# Designing a minibinder for a DUF1573 domain-containing protein

The site on this target, a DUF1573 domain-containing protein from the Bacteroidota/Chlorobiota group, posed a problem of mixed chemistry. Its strands and loops placed lysines near acidic side chains, with small nonpolar patches and exposed backbone in between. All structures and binding effects described here were computed, so they are plausible estimates and not measurements.

Target sequence: MFVLLMSCNNLKDLEMRVAKLETEVAALKRGGVSSSTSSALYPKFQFVEEEYNFGEIKDGAIVGHTFRFSNVGEAPLIISKATAACGCTVPAWPKEPIPPGGSGEIQVQFDSSNKPGIQNKVVTITANTQDKVKKLLIKAQVVGK

Starting binder, 63 residues: SDYLEQQLKNQEEDIAELIADLRDEKSSPESNRDIRRMIAEGKENYRKLKVKYEEEKAKEASS

Backbone model:
Amino acid sequence: MFVLLMSCNNLKDLEMRVAKLETEVAALKRGGVSSSTSSALYPKFQFVEEEYNFGEIKDGAIVGHTFRFSNVGEAPLIISKATAACGCTVPAWPKEPIPPGGSGEIQVQFDSSNKPGIQNKVVTITANTQDKVKKLLIKAQVVGK
Amino acid sequence: SDYLEQQLKNQEEDIAELIADLRDEKSSPESNRDIRRMIAEGKENYRKLKVKYEEEKAKEASS
């Protein structure tokens, strides 16, 4: 997105929005519902790692990482959607159900072109787990070409 | 400098995307905790970059 704005307020506005969101998140956390739920038959992700840092990479590099997981739940695990933040893609993820005790892999690719600096990206996995959404984290530091 | 300015813009965009991910009410508490951590890291990195950016702008103005 090209921005020609003369405003010096973008940085302060972002800081205020993040601070305000942190307050809202804290309030939601404290207002959580206290409830007992009976066991249900759900699949459950168990990832070997949920965060991967590519370290320092050159602007323009295309790097990849494979997140490995097992289904430690009691039902077949079905991934319905796998998306990622700008610059990241999920070129491969299991389309078939993963039985209880089975394993799977999610391949993530990051294209660092024109993204200098620290990158913190989220990969969002939608599945039939109890929480419905599992998020994986990607970090990198992109340096000049 | 143009490079630091680009880094500031990218960091702002990353934080904005993380905030949007945090608002996804379908996400687990564990995932949201990790995202909050990444937001805090991003804010700190943004602060550091802003200091460096202003130092470079001051040098450019004096030369």
């Amino acid at each position: 997105m090209f921005v020609l704005l003369m405003s010096c307020n973008n940085l302060k506005d972002l800081e205020m929005r993040v601070a305000k969101l942190e307050t809202e998140v804290a309030a939601l956390k404290r207002g959580g519902v206290s409830s007992s739920t009976s066991s249900a038959l759900y699949p459950k992700f168990q990832f070997v790692e949920e965060e991967y840092n590519f370290g320092e990479i050159k602007d323009g590099a295309i790097v990849g990482h494979t997140f490995r997981f097992s289904n430690v739940g009691e039902a077949p695990l079905i991934i319905s959607k796998a998306t990622a933040a700008c610059g990241c893609t999920v070129p491969a993820w299991p389309k078939e159900p993963i039985p209880p005790g089975g394993s799977g892999e999610i391949q993530v690719q990051f294209d660092s072109s024109n993204k200098p600096g620290i990158q913190n990206k989220v990969v969002t996995i939608t599945a039939n787990t109890q929480d419905k959404v599992k998020k994986l984290l990607i970090k990198a530091q992109v340096v000049g070409k | 400098s143009d490079y630091l300015e680009q880094q500031l813009k990218n960091q702002e965009e990353d934080i904005a995307e993380l905030i949007a991910d945090l608002r996804d009410e379908k996400s687990s508490p564990e995932s949201n905790r990790d995202i909050r951590r990444m937001i805090a890291e991003g804010k700190e990195n943004y602060r550091k970059l802003k200091v460096k950016y202003e130092e470079e702008k001051a040098k450019e103005a004096s030369s």

The binder met the site with two helices and their connecting loop. Helix 1 ran from target P116 towards target V122, the loop lay beside target K135, and helix 2 passed target L137, K139 and I118. Each candidate was made from the baseline, meaning the best design so far, and compared with it. Residues belong to the binder unless marked as the target's.

1. The Q11T/I19W/D24M/S27Q candidate was set against the baseline, and its predicted binding was inferior. Q11 had grazed target I118, I19 had rested against target L21, and D24 and S27 had both met target K135, D24 through a salt bridge. The candidate could not be placed reliably on the target, so the loss could not be traced to any one substitution.

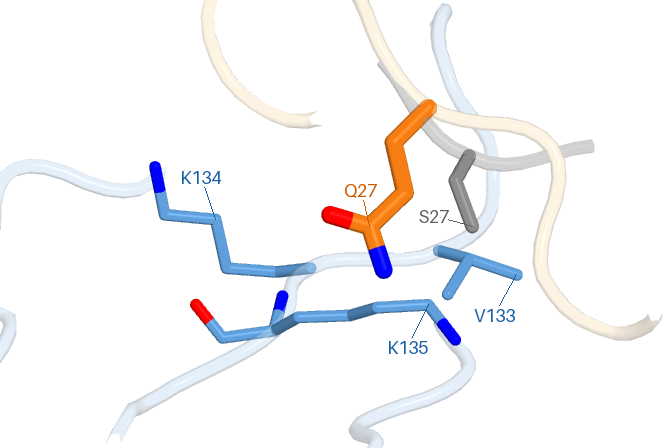
S27Q beside target V133, K134 and K135, with the old side chain in gray, the new one in orange and target residues in blue. In every panel, a dashed line is a polar contact in that particular model; the discussion ignores those that don't recur across predictions.

2. D34R was modeled next, and it appeared to leave binding unaffected. In helix 2, D34 had sat close to the like charge of target E50. Arginine turned this into a salt bridge and kept the contact with target L137. The contacts did not explain why better charge pairing brought no gain, and D34 stayed.

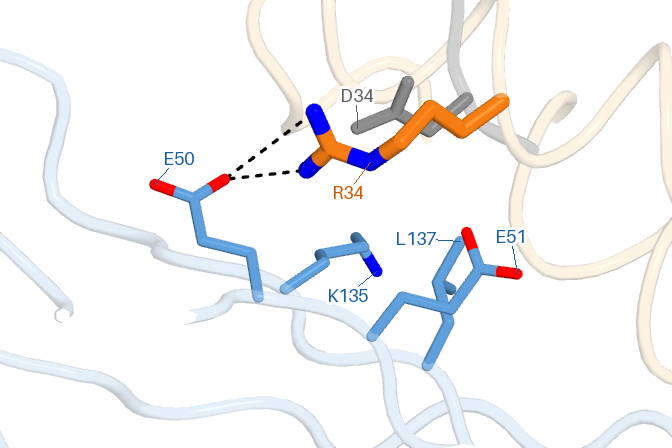
D34R with target E50, E51, K135 and L137.

3. When S28A was introduced, the predicted complex was about as tight as before. The loop serine had only brushed target D131, whereas alanine settled against it and formed a backbone-to-backbone hydrogen bond with target V133. I35 also reached target V122, but K26 came near the like charge of target K132, perhaps offsetting these gains. The substitution was not kept.

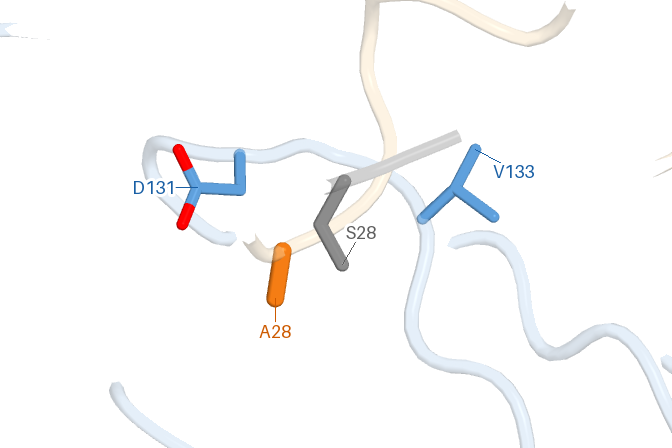
S28A with target D131 and V133.

4. Compared with the baseline, D24K was indistinguishable in predicted binding. The loop lost the salt bridge from D24 to target K135, and the new lysine found no lasting partner. That bridge therefore seemed to contribute little, possibly because D21 also paired with target K135 in the baseline.

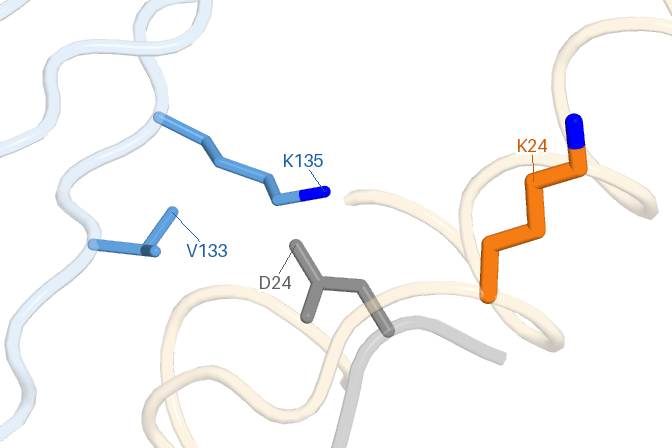
D24K with target V133 and K135.

5. Modeling D24E likewise suggested no real change in binding. Glutamate preserved the charge, but the longer side chain did not hold on to target K135, and the binder shifted on the target. This again implied a dispensable bridge, although D24 remained in the baseline.

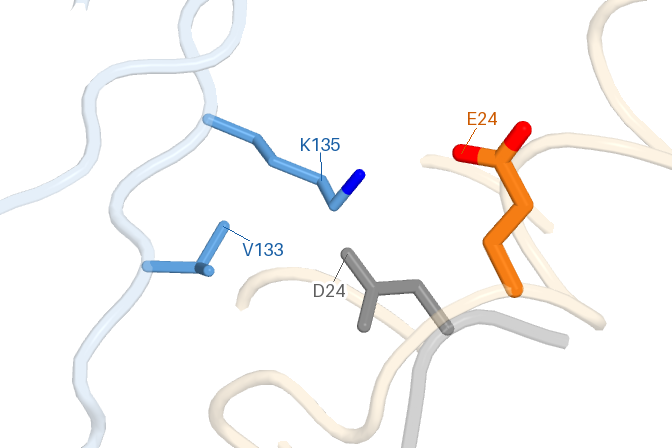
D24E with target V133 and K135.

6. With S31D introduced, the complex was predicted to be tighter. S31, in helix 2, had simply rested against target K135. Aspartate kept that contact, hydrogen-bonded to the same residue's backbone, and lay against target K134 in a salt bridge. These additions apparently outweighed the nearby negative charge of target E50, and the candidate became the baseline.

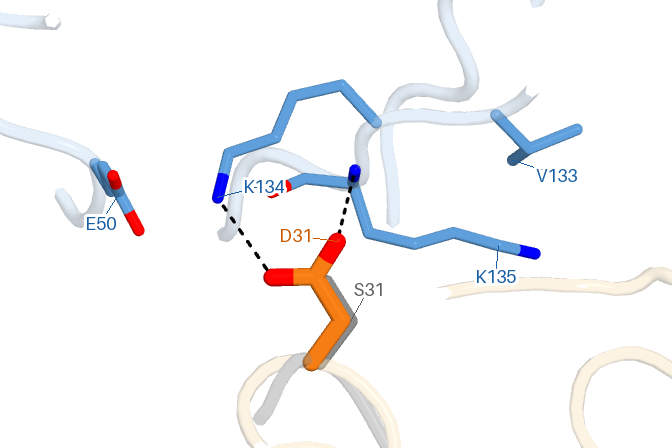
S31D with target E50, V133, K134 and K135.

7. Set against this baseline, Q7Y/K26L/I35F/M38I was far inferior in predicted binding. Q7 had lain along target P116 and G117, and K26 had skimmed target D131 and V133. In helix 2, I35 had touched target K135, and M38 had covered target N120 and L137. No dependable arrangement emerged. Two new rings and a branched replacement for flexible methionine may have fitted poorly, but their effects could not be separated.

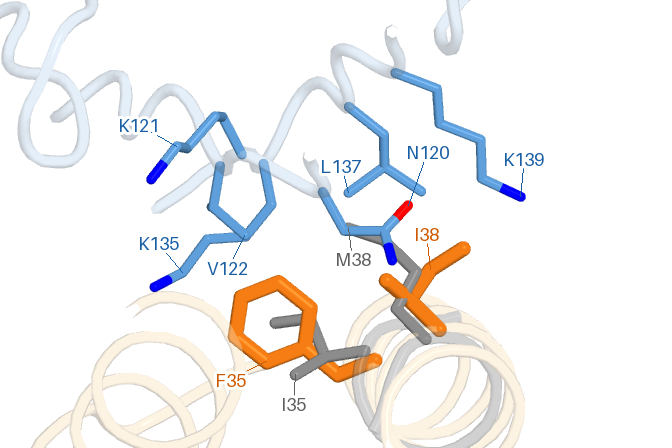
M38I and I35F with target N120, V122, K135 and L137.

8. The next model carried D14N/S28D/I35K/M38F, which appeared to impair binding severely. D14 had tied helix 1 to the target through a salt bridge with target K121 and a hydrogen bond to the backbone of target N120. The substitutions removed that charge, put an acid near target D131 and a lysine near target K135, and stiffened the side chain at position 38. Any of these could have hurt, and the binder's position was left uncertain.

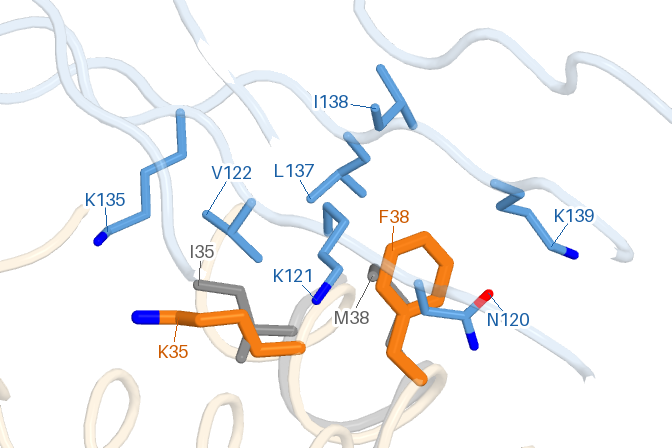
M38F and I35K with target N120, V122, K135 and L137.

9. When D14G/S27D/R37Y/M38S was introduced, the computed complex was much weaker and had no well-defined geometry. S27 had touched target V133 and K135, and R37 had formed a salt bridge with target E51. Tyrosine could not supply that charge, while glycine and serine stripped away most of what D14 and M38 had offered around target N120. Several losses may have added up.

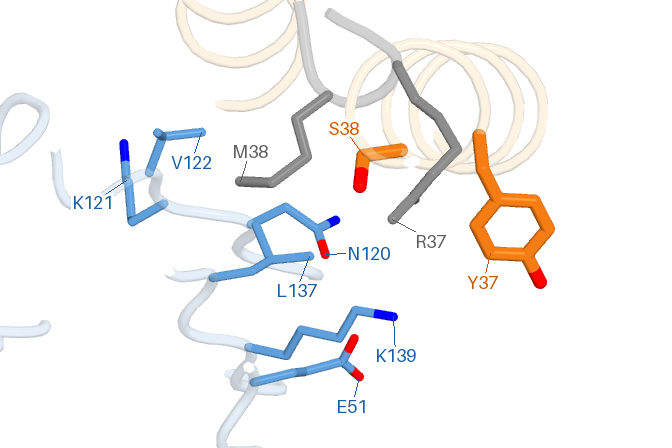
M38S and R37Y with target E51, N120, L137 and K139.

10. The Y3W/I35Y/R37H/N45I candidate fell far below the baseline in predicted binding. Y3 had leaned on target P116 and hydrogen-bonded to the backbone of target G144. Along helix 2, I35, R37 and N45 had met target K135, E51 and I118, respectively. Contacts on both helices were thus altered together, and without a trustworthy model of the complex the cause stayed unresolved.

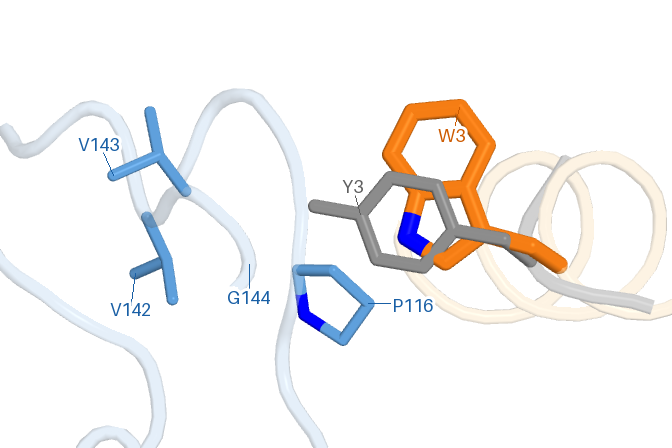
Y3W with target P116, V142, V143 and G144.

11. Q11I was modeled alone and appeared to make no difference to binding. Although nonpolar, the isoleucine in helix 1 only grazed target I118, as glutamine had. Elsewhere, D14, E17 and M38 gained contacts with target N120, A85 and K139, respectively, while N10 lost its contact with target K115. The baseline kept Q11.

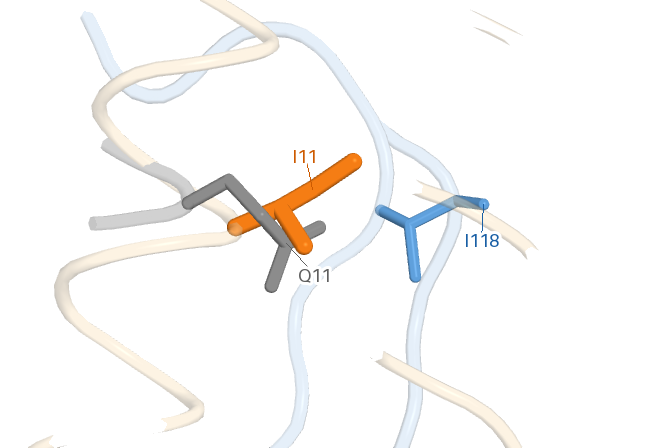
Q11I with target I118.

12. Introducing E25P gave a tighter predicted complex. E25 had formed a salt bridge with target K135, whereas proline made no persistent contact. However, D14 now nestled against target N120, E17 against target A85 and D24 against target K135. Proline restricts the backbone, so it may have helped by shaping the loop and seating the neighboring helix. It was carried forward with S31D.

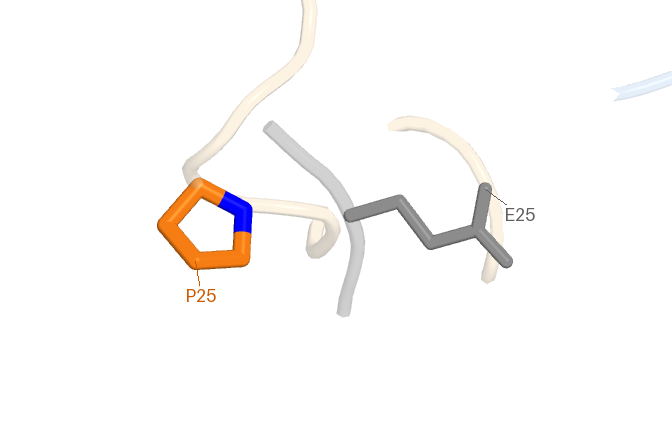
E25P in the binder's loop, with no target residue near enough to be drawn.

13. D31Q was compared with the new baseline, and its predicted binding was far inferior. Glutamine retained both the contact with target K135 and the hydrogen bond to its backbone, and it removed the like-charge pairing with target E50. What it lost was the salt bridge to target K134. As serine had also lacked this bridge, it was the likeliest source of aspartate's advantage.

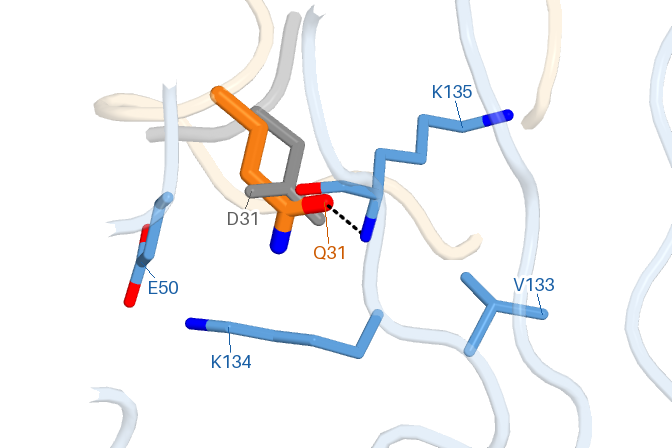
D31Q with target E50, V133, K134 and K135.

14. In the model, D21N appeared to leave binding essentially unchanged. This helix 1 position stayed against target V122 and exchanged its salt bridge with target K135 for a hydrogen bond. S28 gained contact with target D131, while E17 lost contact with target A85. A neutral amide seemed sufficient here, unlike at position 31, but the candidate did not replace the baseline.

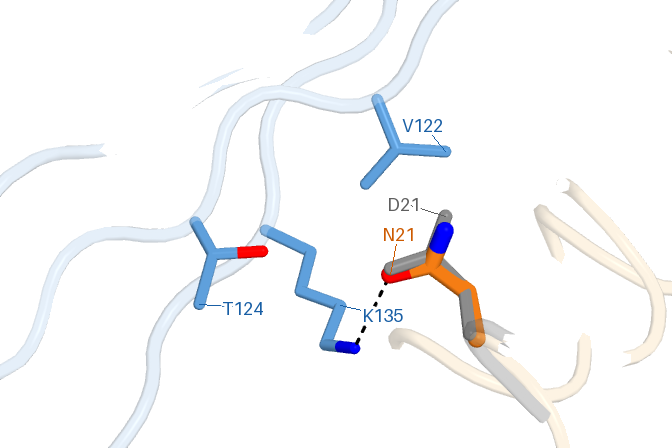
D21N with target V122, T124 and K135.

15. With E17M/D31L/M38V/N45H, the complex was predicted to be much weaker, and the binder could not be positioned with confidence. The substitutions removed the acids that had paired E17 with target K121 and D31 with target K134. They also shortened the side chain over target L137 and enlarged the one beside target I118. Given D31Q, losing D31 was a plausible contributor, though it was not isolated here.

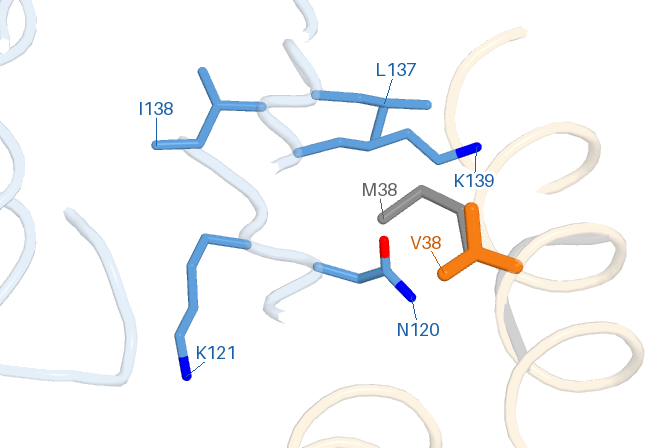
M38V with target N120, K121, L137 and K139.

16. Against the baseline, R37W was inferior in computed binding. R37 had bridged to target E51 despite lying near the positive charge of target K139. Tryptophan made no stable contact in return, which suggested that the bridge was worth more than relief from that repulsion. R37 was retained.

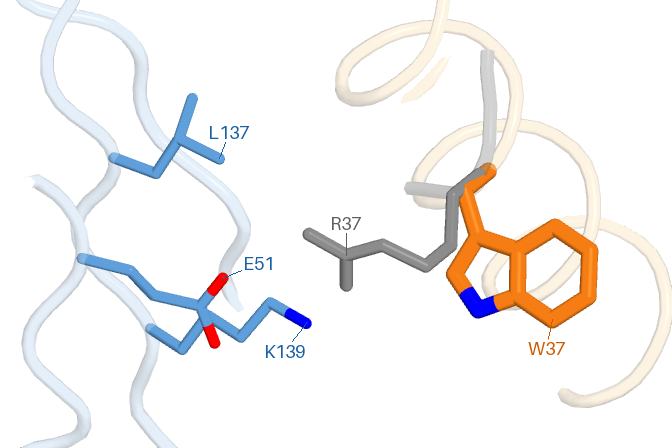
R37W with target E51, L137 and K139.

17. Y3E/D21N/K26D/I39Q was modeled, and it appeared to enhance binding. E3 stayed against target P116 but lost the tyrosine's contacts with target G144. N21 again hydrogen-bonded to target K135, and position 39 had no regular target partner before or after. D26 kept the contact with target V133 and added one with target K132, where an acid plausibly suited better than a lysine. S28 also settled against target D131. Meanwhile, Q6 lost a hydrogen bond to the backbone of target N114, E17 its bridge to target K121, and D34 its contact with target L137. D21N alone had been neutral, and no single substitution could be credited. All four were kept.

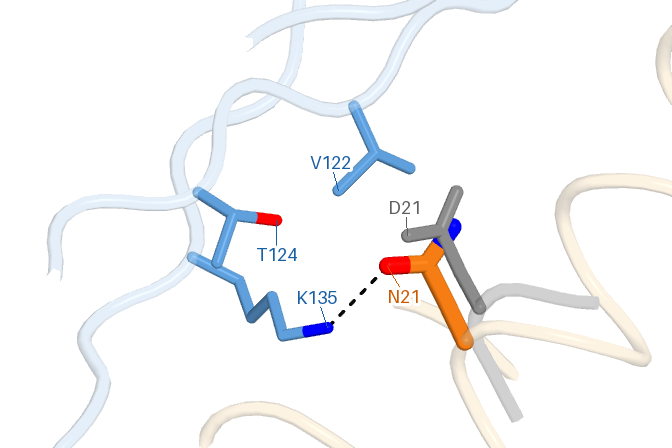
D21N with target V122, T124 and K135.

The best design overall carried Y3E/D21N/E25P/K26D/S31D/I39Q. It was predicted to bind far better than the starting binder, with a confidently modeled interface.

Final binder: SDELEQQLKNQEEDIAELIANLRDPDSSPEDNRDIRRMQAEGKENYRKLKVKYEEEKAKEASS

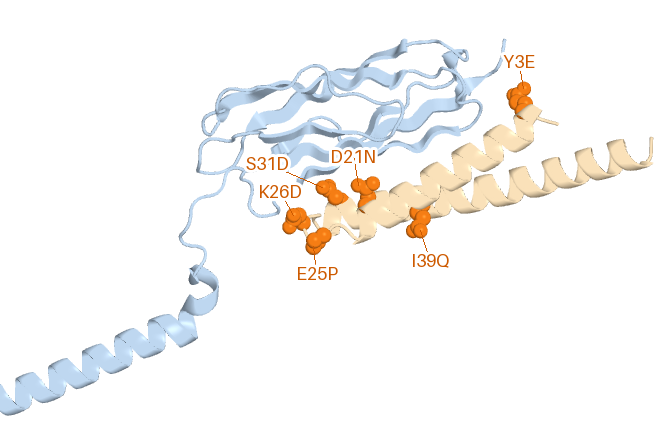
The final complex, with the target in pale blue, the binder in pale orange and the side chains that differ from the start as orange spheres.

The predictions most clearly favored aspartate at position 31, where it reached both target K134 and the backbone of target K135. They also favored proline at loop position 25 and arginine at position 37, opposite target E51. The rest of the modeled interface included an acid at 14 for target K121, another at 41 for target K139, and nonpolar I35 and M38 against target K135 and L137. Positions 3, 6, 7 and 10 gathered around target P116. None of these latter positions was tested alone.

Salt bridges were not equally valuable in the predictions. Those from positions 21, 24 and 25 to target K135 could each be given up, and adding one at 34 gained nothing. The predictions argued against neutralizing D31, against tryptophan at 37, and against replacing I35 or M38 together with other contact residues, which lowered expected binding sharply every time.